The target was a MoaD/ThiS family protein from Halobacteriales, possibly a single domain of it.

Target sequence: MRTEFVLRGTLADAVDAGAEAVSLERDVAGETVGAAVETLTDAYPALEPLVLDSKGRLRAHLALRRDGEDVRDGAWLATPLAAGERLELEPGTKGGC

Starting antibody Fv, with heavy chain (HC) and light chain (LC) each numbered sequentially: VH: QVQLQESGPGLVAPSQSLSITCTVSGFSSTIYIDNWVRQPPGKGLEWLGMIASKGDTYYNSALKSRLSISKDNSKSQVFLKMNSLHTDDTARYYCARIDKSEDIYWGQGTTLTVSS VL: DIVLTQSPASLSASVGETVTITCRASGNIFKDLAWYQQKQGKSPQLLVYYARYLEDGVPSRFSGSGSGTQYSLKINSLQPEDFGSYYCQHFYSLPWTFGGGTKLEIK

In silico complex, binder last:
Amino acid sequence: MRTEFVLRGTLADAVDAGAEAVSLERDVAGETVGAAVETLTDAYPALEPLVLDSKGRLRAHLALRRDGEDVRDGAWLATPLAAGERLELEPGTKGGC
Amino acid sequence: QVQLQESGPGLVAPSQSLSITCTVSGFSSTIYIDNWVRQPPGKGLEWLGMIASKGDTYYNSALKSRLSISKDNSKSQVFLKMNSLHTDDTARYYCARIDKSEDIYWGQGTTLTVSS
Amino acid sequence: DIVLTQSPASLSASVGETVTITCRASGNIFKDLAWYQQKQGKSPQLLVYYARYLEDGVPSRFSGSGSGTQYSLKINSLQPEDFGSYYCQHFYSLPWTFGGGTKLEIK
């Protein structure tokens, strides 16, 4: 299914040097946000360390939103995708210590 | 440290209902998913369902009609309810929390025996 | 629903041997797979996340691999503490499901 990825901040810079935002379209073979993440990081290996930590989890400060809602408020990577949906990935600010 | 503790009735008759409570301590984030998993004696693990931090629930497809998961944030408790118990529901029941970093914390489990 | 088929169901091995446990999914799960170890009488403990990433504190003799529908957990140079049960679990889509388990016993 066709999925739009909106990358912001350092994620955008990793795909297009100097960019603050990048919009990418990819065909995702699966039906969930998790399949979309795999599709994205397979296509752009430089994104993998920015999206996943060394234990394979979504980085804690990364916001991943479907239709403006963070997937962590719902079913996380198992969140269903529909064709033509838009996923926004935004690096968070560092939290306080 | 994060700790989860299940408590339940231990022994219940067939056709009755089950209520198990998971009490969570040492956890400060409002972003998490709470899961229920069971394990029949000598058998494998079976996922029962989950409740997201916003309260949305998702269930095992085969058991959905008999399950209800809820929570009470003021008591840091998550509840599993199951109706119409059968002897095949005899198992150890676990709660497990996945935090914002996707780390998973398990309770020790509590045993339910369904017997007449 | 995605069904996970683990193989073998049980395995006897000696300390120092290398073993491989497999998990086959009924459909593509896009590496959304975890491996758990469960020692008798204990809660499950996560070993591997996203098919190949080791959890902190897990010895490097453990390794996960695979993609699509085929996944493996390999244990090199078995140690006495490695005996127990092993489960794969997918988190690709709801409902989540576990494999049937593999019991690893000392020979």

All structures and outcomes here were computed rather than measured, with each effect judged by comparing predicted interfaces.

## Mutant 1: HC Lys54, LC Phe30 and LC Tyr50

As far as predicted binding went, combining HC Lys54 to Trp, LC Phe30 to Ala and LC Tyr50 to Lys was highly detrimental. In the starting design, HC Lys54 in CDR-H2 formed a salt bridge with target Glu69 and lay against Asp73. LC Phe30 in CDR-L1 covered target Ala29, Gly30, Ala35 and Glu38, and LC Tyr50 in CDR-L2 rested on target Leu52.

The mutant could not be placed reliably on the target. Losing a complementary charge and stripping aromatic rings from nonpolar patches could each have hurt, but their effects could not be separated.

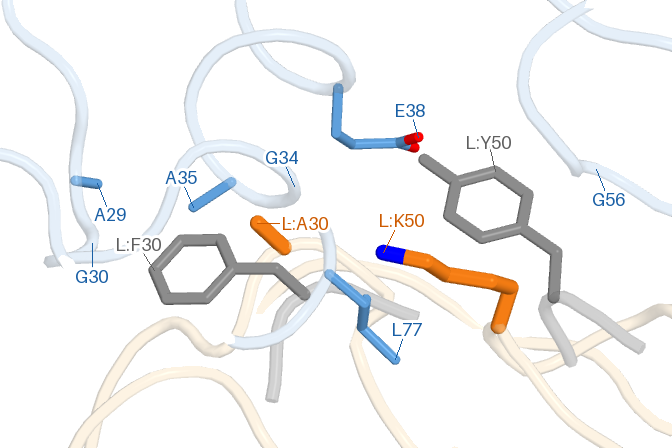
LC Phe30 to Ala and LC Tyr50 to Lys near target Ala29, Gly30, Ala35, Glu38 and Gly56, with old side chains gray, new ones orange and target residues blue. Here and below, any dashes link polar atoms that lie close in one sampled model; the discussion ignores those that don't recur across predictions.

## Mutant 2: HC Lys100

HC Lys100 to Ser, in CDR-H3, was predicted to destabilize the complex severely. The lysine had made a backbone hydrogen bond to target Arg72, and the mutant had no dependable binding mode. Serine has the same backbone groups, so that bond alone did not explain the loss. The long side chain may have helped fill the interface or hold the loop in shape.

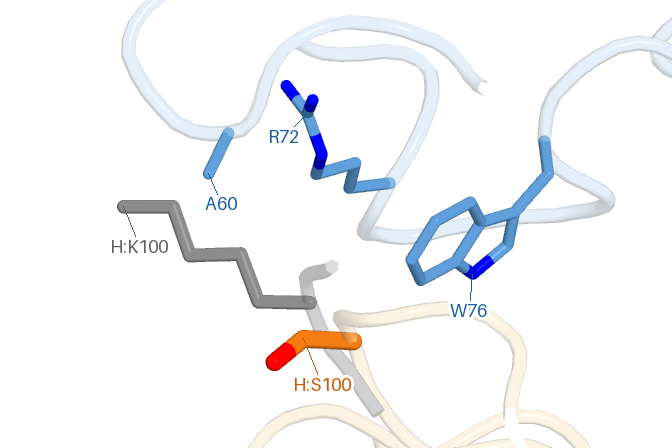
HC Lys100 to Ser beside target Ala60, Arg72 and Trp76.

## Mutant 3: LC Tyr49

In the modelled complex, the LC Tyr49 to Leu variant bound more favorably than the starting design. The tyrosine, a framework residue just before CDR-L2, had lain across target Gly56 and Arg57, whereas leucine touched only Arg57.

Contacts from CDR-H3 shifted too. HC Ser101 gained a backbone hydrogen bond to target Arg57, while HC Glu102 lost its own. HC Lys100 lost its backbone bond to target Arg72, and HC Asp103 its salt bridge with target Lys55. These changes did not obviously amount to a gain, though the smaller side chain may have let the target loop settle more comfortably. LC Leu49 was carried forward.

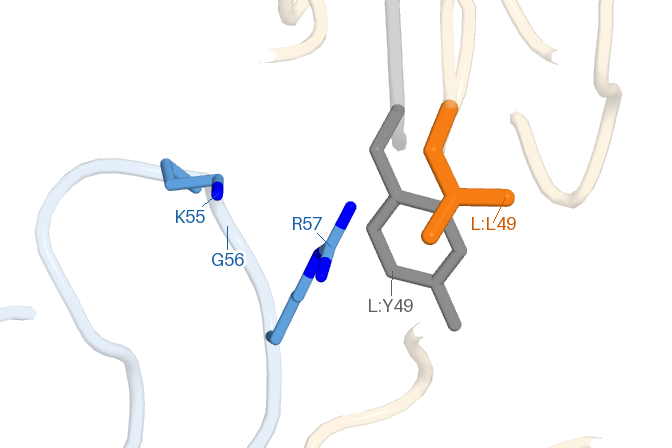
LC Tyr49 to Leu beside target Lys55, Gly56 and Arg57.

## Mutant 4: HC Glu102

For predicted binding, HC Glu102 to Gly was strongly detrimental relative to the best design so far. This CDR-H3 glutamate had rested against target Arg57 and Trp76, and with glycine no convincing complex emerged. Removing the side chain and loosening the backbone may have been more than this version of the interface could absorb.

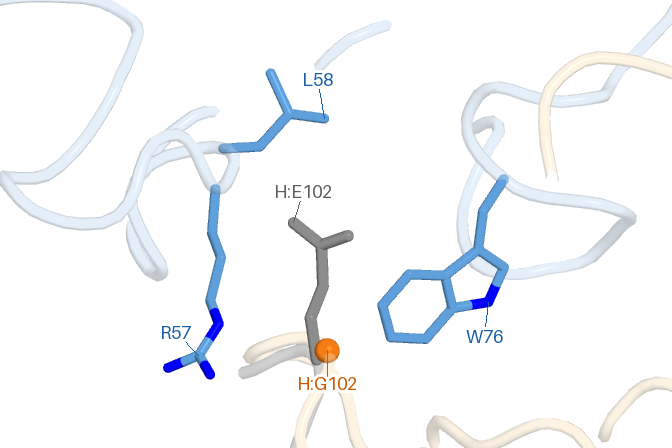
HC Glu102 to Gly near target Arg57, Leu58 and Trp76.

## Mutant 5: HC Ile31, HC Glu102 and LC Asp56

Together, HC Ile31 to Asp, HC Glu102 to Ser and LC Asp56 to Gln greatly destabilized the predicted complex. HC Ile31 in CDR-H1 had leaned on target Arg72, HC Glu102 on Arg57 and Trp76, and LC Asp56 in CDR-L2 had paired with Lys55.

The mutant's position on the target was uncertain. It had lost acidic groups facing a basic loop and gained one near target Asp70 and Asp73. Either change could have been unfavorable, and no single mutation could be blamed.

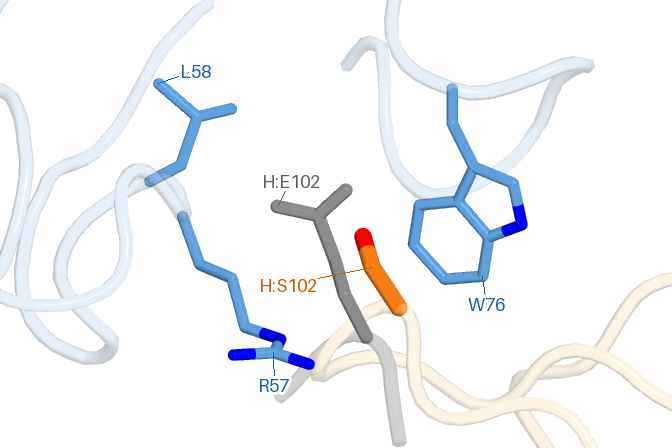
HC Glu102 to Ser near target Arg57, Leu58 and Trp76.

## Mutant 6: HC Ser29

The HC Ser29 to Leu variant was modelled as binding far less favorably than the best design so far. This CDR-H1 serine had no persistent contact with the target, yet the mutant could not be docked with confidence. Contacts offered no explanation, although a bulkier residue might have reshaped the loop.

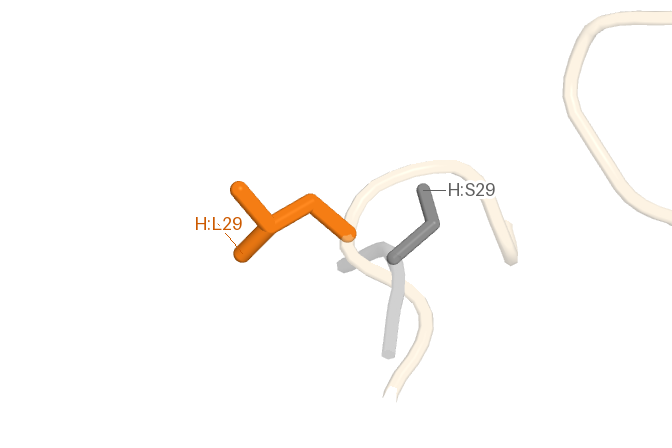
HC Ser29 to Leu, with no target residue close enough to be shown.

## Mutant 7: LC Tyr92

Where predicted binding was concerned, LC Tyr92 to Ser was detrimental. The CDR-L3 tyrosine had hydrogen-bonded to the backbone of target Glu31, lain against Thr32 and made a backbone hydrogen bond to Thr32. Serine kept only the backbone bond. It was probably too short to cover this surface or reach Glu31.

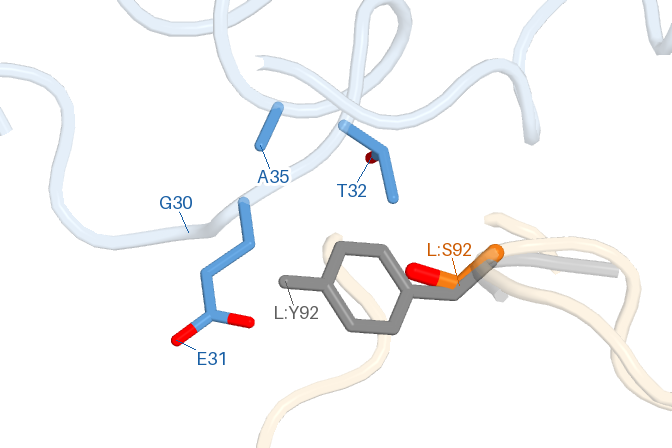
LC Tyr92 to Ser near target Gly30, Glu31, Thr32 and Ala35.

## Mutant 8: LC Tyr53 and LC Asp56

The computed outcome of LC Tyr53 to Asp with LC Asp56 to Tyr was a much less stable complex. In CDR-L2, Tyr53 had covered the target's Ser54, Lys55 and Gly56, and Asp56 had formed a salt bridge with Lys55. No trustworthy arrangement was found for the mutant. Aspartate would cover that loop poorly and bring negative charge near target Glu48, while tyrosine at LC 56 could not keep the ion pair. Either or both may have mattered.

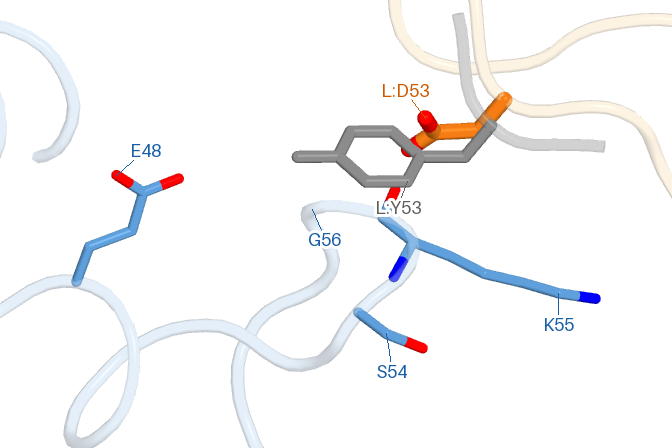
LC Tyr53 to Asp near target Glu48, Ser54, Lys55 and Gly56.

## Mutant 9: LC Tyr92

In the predictions, the LC Tyr92 to Leu variant bound much less favorably than the best design so far. Leucine lacks the hydroxyl that could reach the backbone of target Glu31, and no reliable complex showed whether it kept the contacts with Thr32. Serine had also lost the Glu31 bond at a smaller cost, so that loss did not account for the size of this drop.

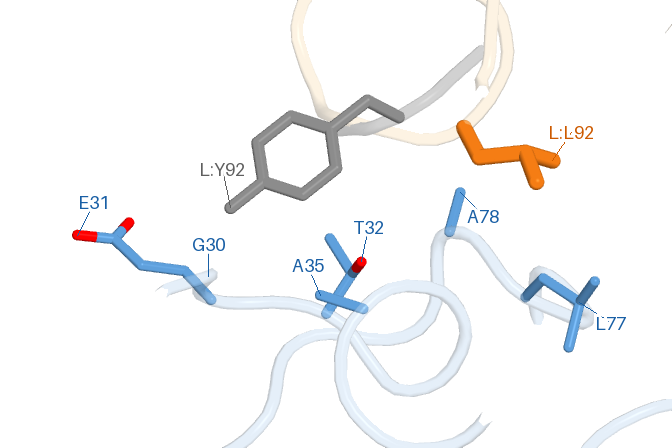
LC Tyr92 to Leu near target Glu31, Thr32, Ala35 and Leu77.

## Mutant 10: LC Tyr53

As for predicted binding, LC Tyr53 to Phe was about neutral. Phenylalanine lay over target Ser54, Lys55 and Gly56 just as tyrosine had, suggesting that the ring did the work here and the hydroxyl added little. Tyrosine was retained.

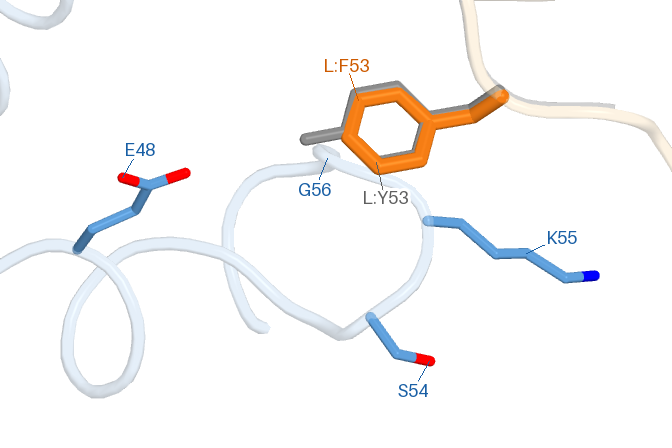
LC Tyr53 to Phe near target Glu48, Ser54, Lys55 and Gly56.

## Mutant 11: HC Tyr32, HC Lys100 and LC Leu94

HC Tyr32 to Gly, HC Lys100 to Ser and LC Leu94 to Pro were together predicted to destabilize the complex substantially. HC 32, in CDR-H1, had no lasting target contact before or after. HC Lys100 had lain against target Arg72 and Trp76, but serine reached only Trp76. In CDR-L3, proline only grazed target Ala78, on which leucine had rested.

New contacts appeared between HC Ile33 and target Ala75, HC Ser53 and target Asp73, and LC Trp96 and target Ala78. Meanwhile, HC Ser101 and LC Tyr92 lost their backbone bonds to target Arg57 and Thr32, and LC Phe30 left target Glu38. The antibody seemed to have shifted toward one side of the site. The result agreed with the earlier Lys100 to Ser mutant, though the other mutations may have contributed.

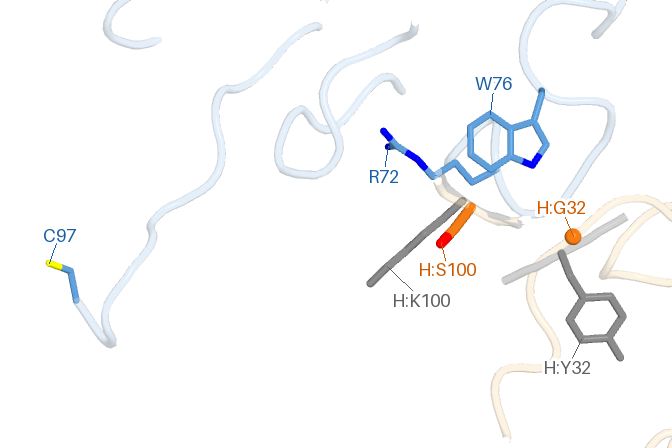
HC Lys100 to Ser and HC Tyr32 to Gly near target Arg72, Trp76 and Cys97.

## Mutant 12: HC Ile31 and LC Asp32

With HC Ile31 to Lys and LC Asp32 to Asn, the modelled antibody bound more favorably than the best design so far. Lysine kept isoleucine's contact with target Arg72 and added salt bridges to Asp70 and Asp73, its long chain suiting a site that offered both packing and negative charge. In CDR-L1, Asp32 had only brushed target Gly34, and asparagine only brushed Leu77. HC Ile98 also came to rest on target Trp76.

The salt bridges were the most visible explanation, but removing a negative charge near the helix bearing target Glu38 may also have helped. Both mutations were carried forward.

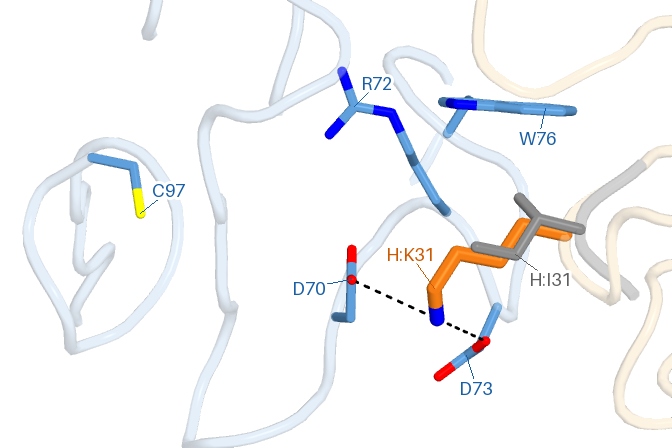
HC Ile31 to Lys near target Asp70, Arg72, Asp73 and Trp76.

## Mutant 13: HC Tyr58

In terms of predicted binding, HC Tyr58 to Arg was very detrimental. The CDR-H2 tyrosine had sat on target Ala75, and the mutant had no well-defined placement. A flexible, charged side chain was probably a poor substitute for a flat ring over this small nonpolar residue.

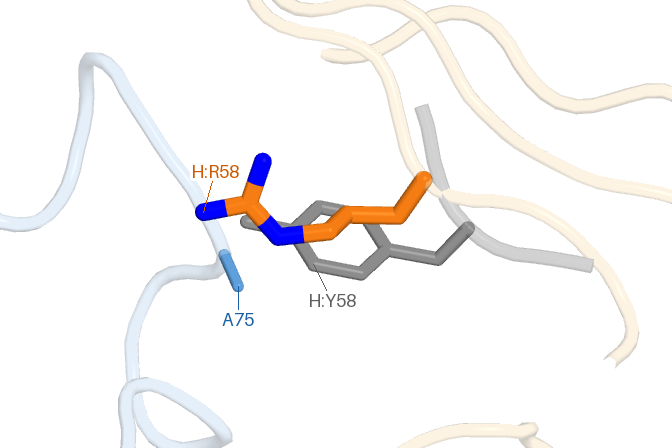
HC Tyr58 to Arg beside target Ala75.

## Mutant 14: HC Ser101

HC Ser101 to Arg left the computed stability of the complex essentially unchanged. This CDR-H3 position kept its backbone hydrogen bond to target Arg57, and arginine added a contact with Ala60. There appeared to be room for a long side chain but little reward for one. Serine stayed.

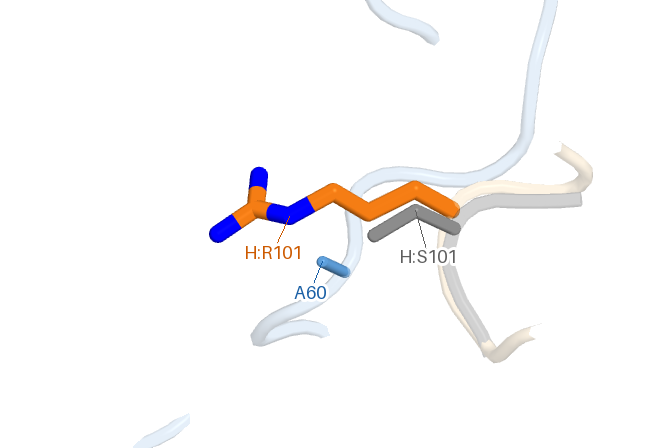
HC Ser101 to Arg beside target Ala60.

## Mutant 15: HC Glu102

The HC Glu102 to Gly variant was predicted to bind more favorably than the best design so far. Glutamate had lain against target Arg57 and hydrogen-bonded to the backbone of Leu58. Glycine instead made a backbone hydrogen bond to Arg57, and LC Lys31 gained a salt bridge with target Asp42.

The same mutation had fared very badly in mutant 4, before HC Lys31 and LC Asn32 were present. Perhaps those residues secured the complex enough for glycine's flexibility to become useful. HC Gly102 was carried forward.

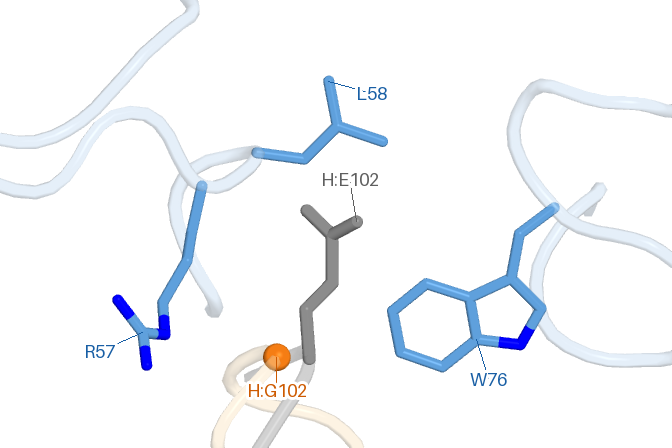
HC Glu102 to Gly near target Arg57, Leu58 and Trp76.

## Mutant 16: HC Ile33, LC Tyr92 and LC Leu94

As far as modelled binding went, combining HC Ile33 to Leu, LC Tyr92 to Leu and LC Leu94 to Ile was beneficial. HC 33 in CDR-H1 stayed on target Trp76, and LC 94 on Ala78. LC Leu92 kept the backbone bond to target Thr32 but exchanged tyrosine's other contacts with Glu31 and Thr32 for packing against Gly34 and Ala35. LC Asn32 gained a hydrogen bond to the backbone of target Gly34, while LC Lys31 lost its salt bridge to Asp42.

A closer nonpolar fit against this target helix was a plausible reason. However, Leu92 alone had been very unfavorable in mutant 9, so any benefit presumably depended on the accompanying or intervening mutations. All three were carried forward.

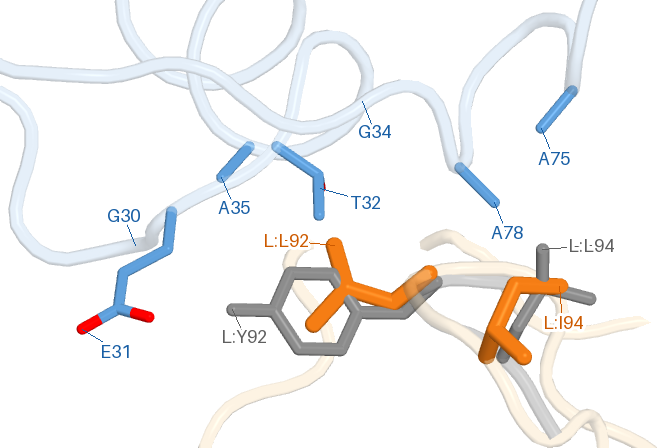
LC Tyr92 to Leu and LC Leu94 to Ile near target Thr32, Gly34, Ala35 and Ala78.

## Mutant 17: LC Tyr53 and LC Leu92

LC Tyr53 to Asp with LC Leu92 to Trp sharply destabilized the modelled complex. Tyr53 had by now been hydrogen-bonding to target Glu48 and covering Leu52, Ser54, Lys55 and Gly56, while Leu92 had fitted against target Gly34 and Ala35. The mutant yielded no credible complex. Tryptophan may have crowded the helix, and aspartate again replaced a ring with a charge near Glu48. Neither effect was isolated.

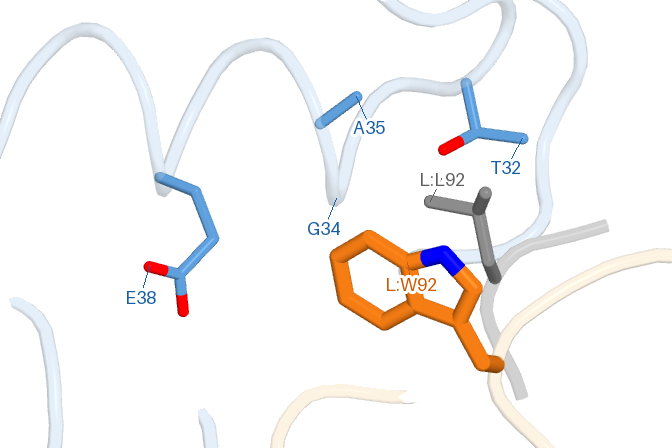
LC Leu92 to Trp near target Thr32, Gly34, Ala35 and Glu38.

## Mutant 18: HC Tyr32 and LC Asp56

In the model, the variant with HC Tyr32 to Lys and LC Asp56 to Asn bound about as favorably as the best design so far. Either residue at HC 32 made only glancing contact with target Trp76. LC Asn56 still lay against target Lys55 but lost the salt bridge, and HC Lys54 gained a backbone-to-backbone hydrogen bond with target Asp73. The ion pair was either of modest value or compensated for. Neither mutation was kept.

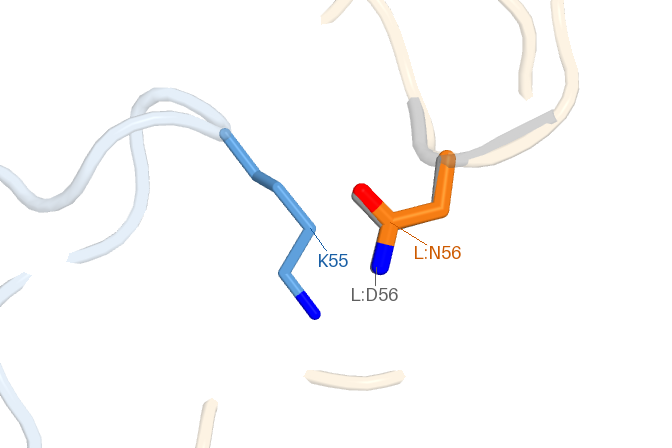
LC Asp56 to Asn beside target Lys55.

## The resulting design

The best design overall was mutant 16, which carried HC Ile31 to Lys, Ile33 to Leu and Glu102 to Gly, and LC Asp32 to Asn, Tyr49 to Leu, Tyr92 to Leu and Leu94 to Ile. It was predicted to bind far better than the starting design, with a confidently modelled interface.

Final sequence: VH: QVQLQESGPGLVAPSQSLSITCTVSGFSSTKYLDNWVRQPPGKGLEWLGMIASKGDTYYNSALKSRLSISKDNSKSQVFLKMNSLHTDDTARYYCARIDKSGDIYWGQGTTLTVSS VL: DIVLTQSPASLSASVGETVTITCRASGNIFKNLAWYQQKQGKSPQLLVLYARYLEDGVPSRFSGSGSGTQYSLKINSLQPEDFGSYYCQHFLSIPWTFGGGTKLEIK

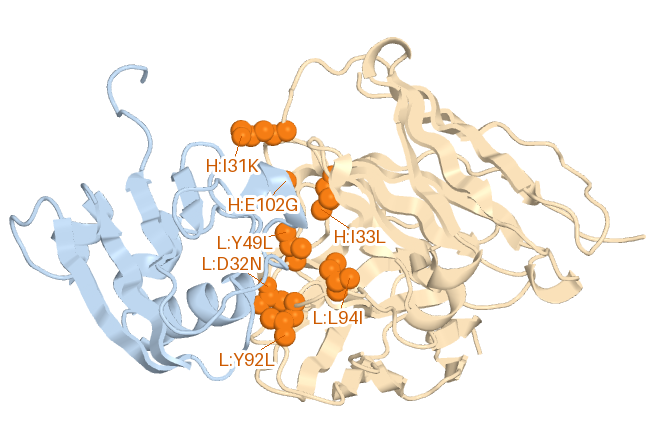
The whole final complex, with the target pale blue, the antibody pale orange and side chains that differ from the start as orange spheres.

## What the predictions favored

The predictions favored charges matched to each part of the target. HC Lys31 and Lys54 met the acidic Glu69, Asp70 and Asp73, while LC Lys31 and Arg52 met Glu38 and Glu48. HC Asp103 and LC Glu55 and Asp56 faced the basic Lys55 and Arg57, although LC Asp56 appeared replaceable in one combination.

Aromatic rings suited the target's small residues and exposed loops: LC Phe30 over Ala29, Gly30 and Ala35, LC Tyr50 and Tyr53 over the stretch from Leu52 to Gly56, and HC Tyr58 on Ala75. Phenylalanine served equally well at LC 53. Aliphatic side chains completed the fit, with LC Leu49 on target Gly56 and Arg57, HC Leu33 and Ile98 on Trp76, and LC Ile94 on Ala78.

The predictions argued against serine at HC 100 or LC 92, leucine at HC 29 and arginine at HC 58. Aspartate at LC 53 or HC 31 was also suspect, though seen only in combinations. HC Gly102 and LC Leu92 were favored only in designs that already carried HC Lys31 and LC Asn32, and should not be assumed to transfer on their own.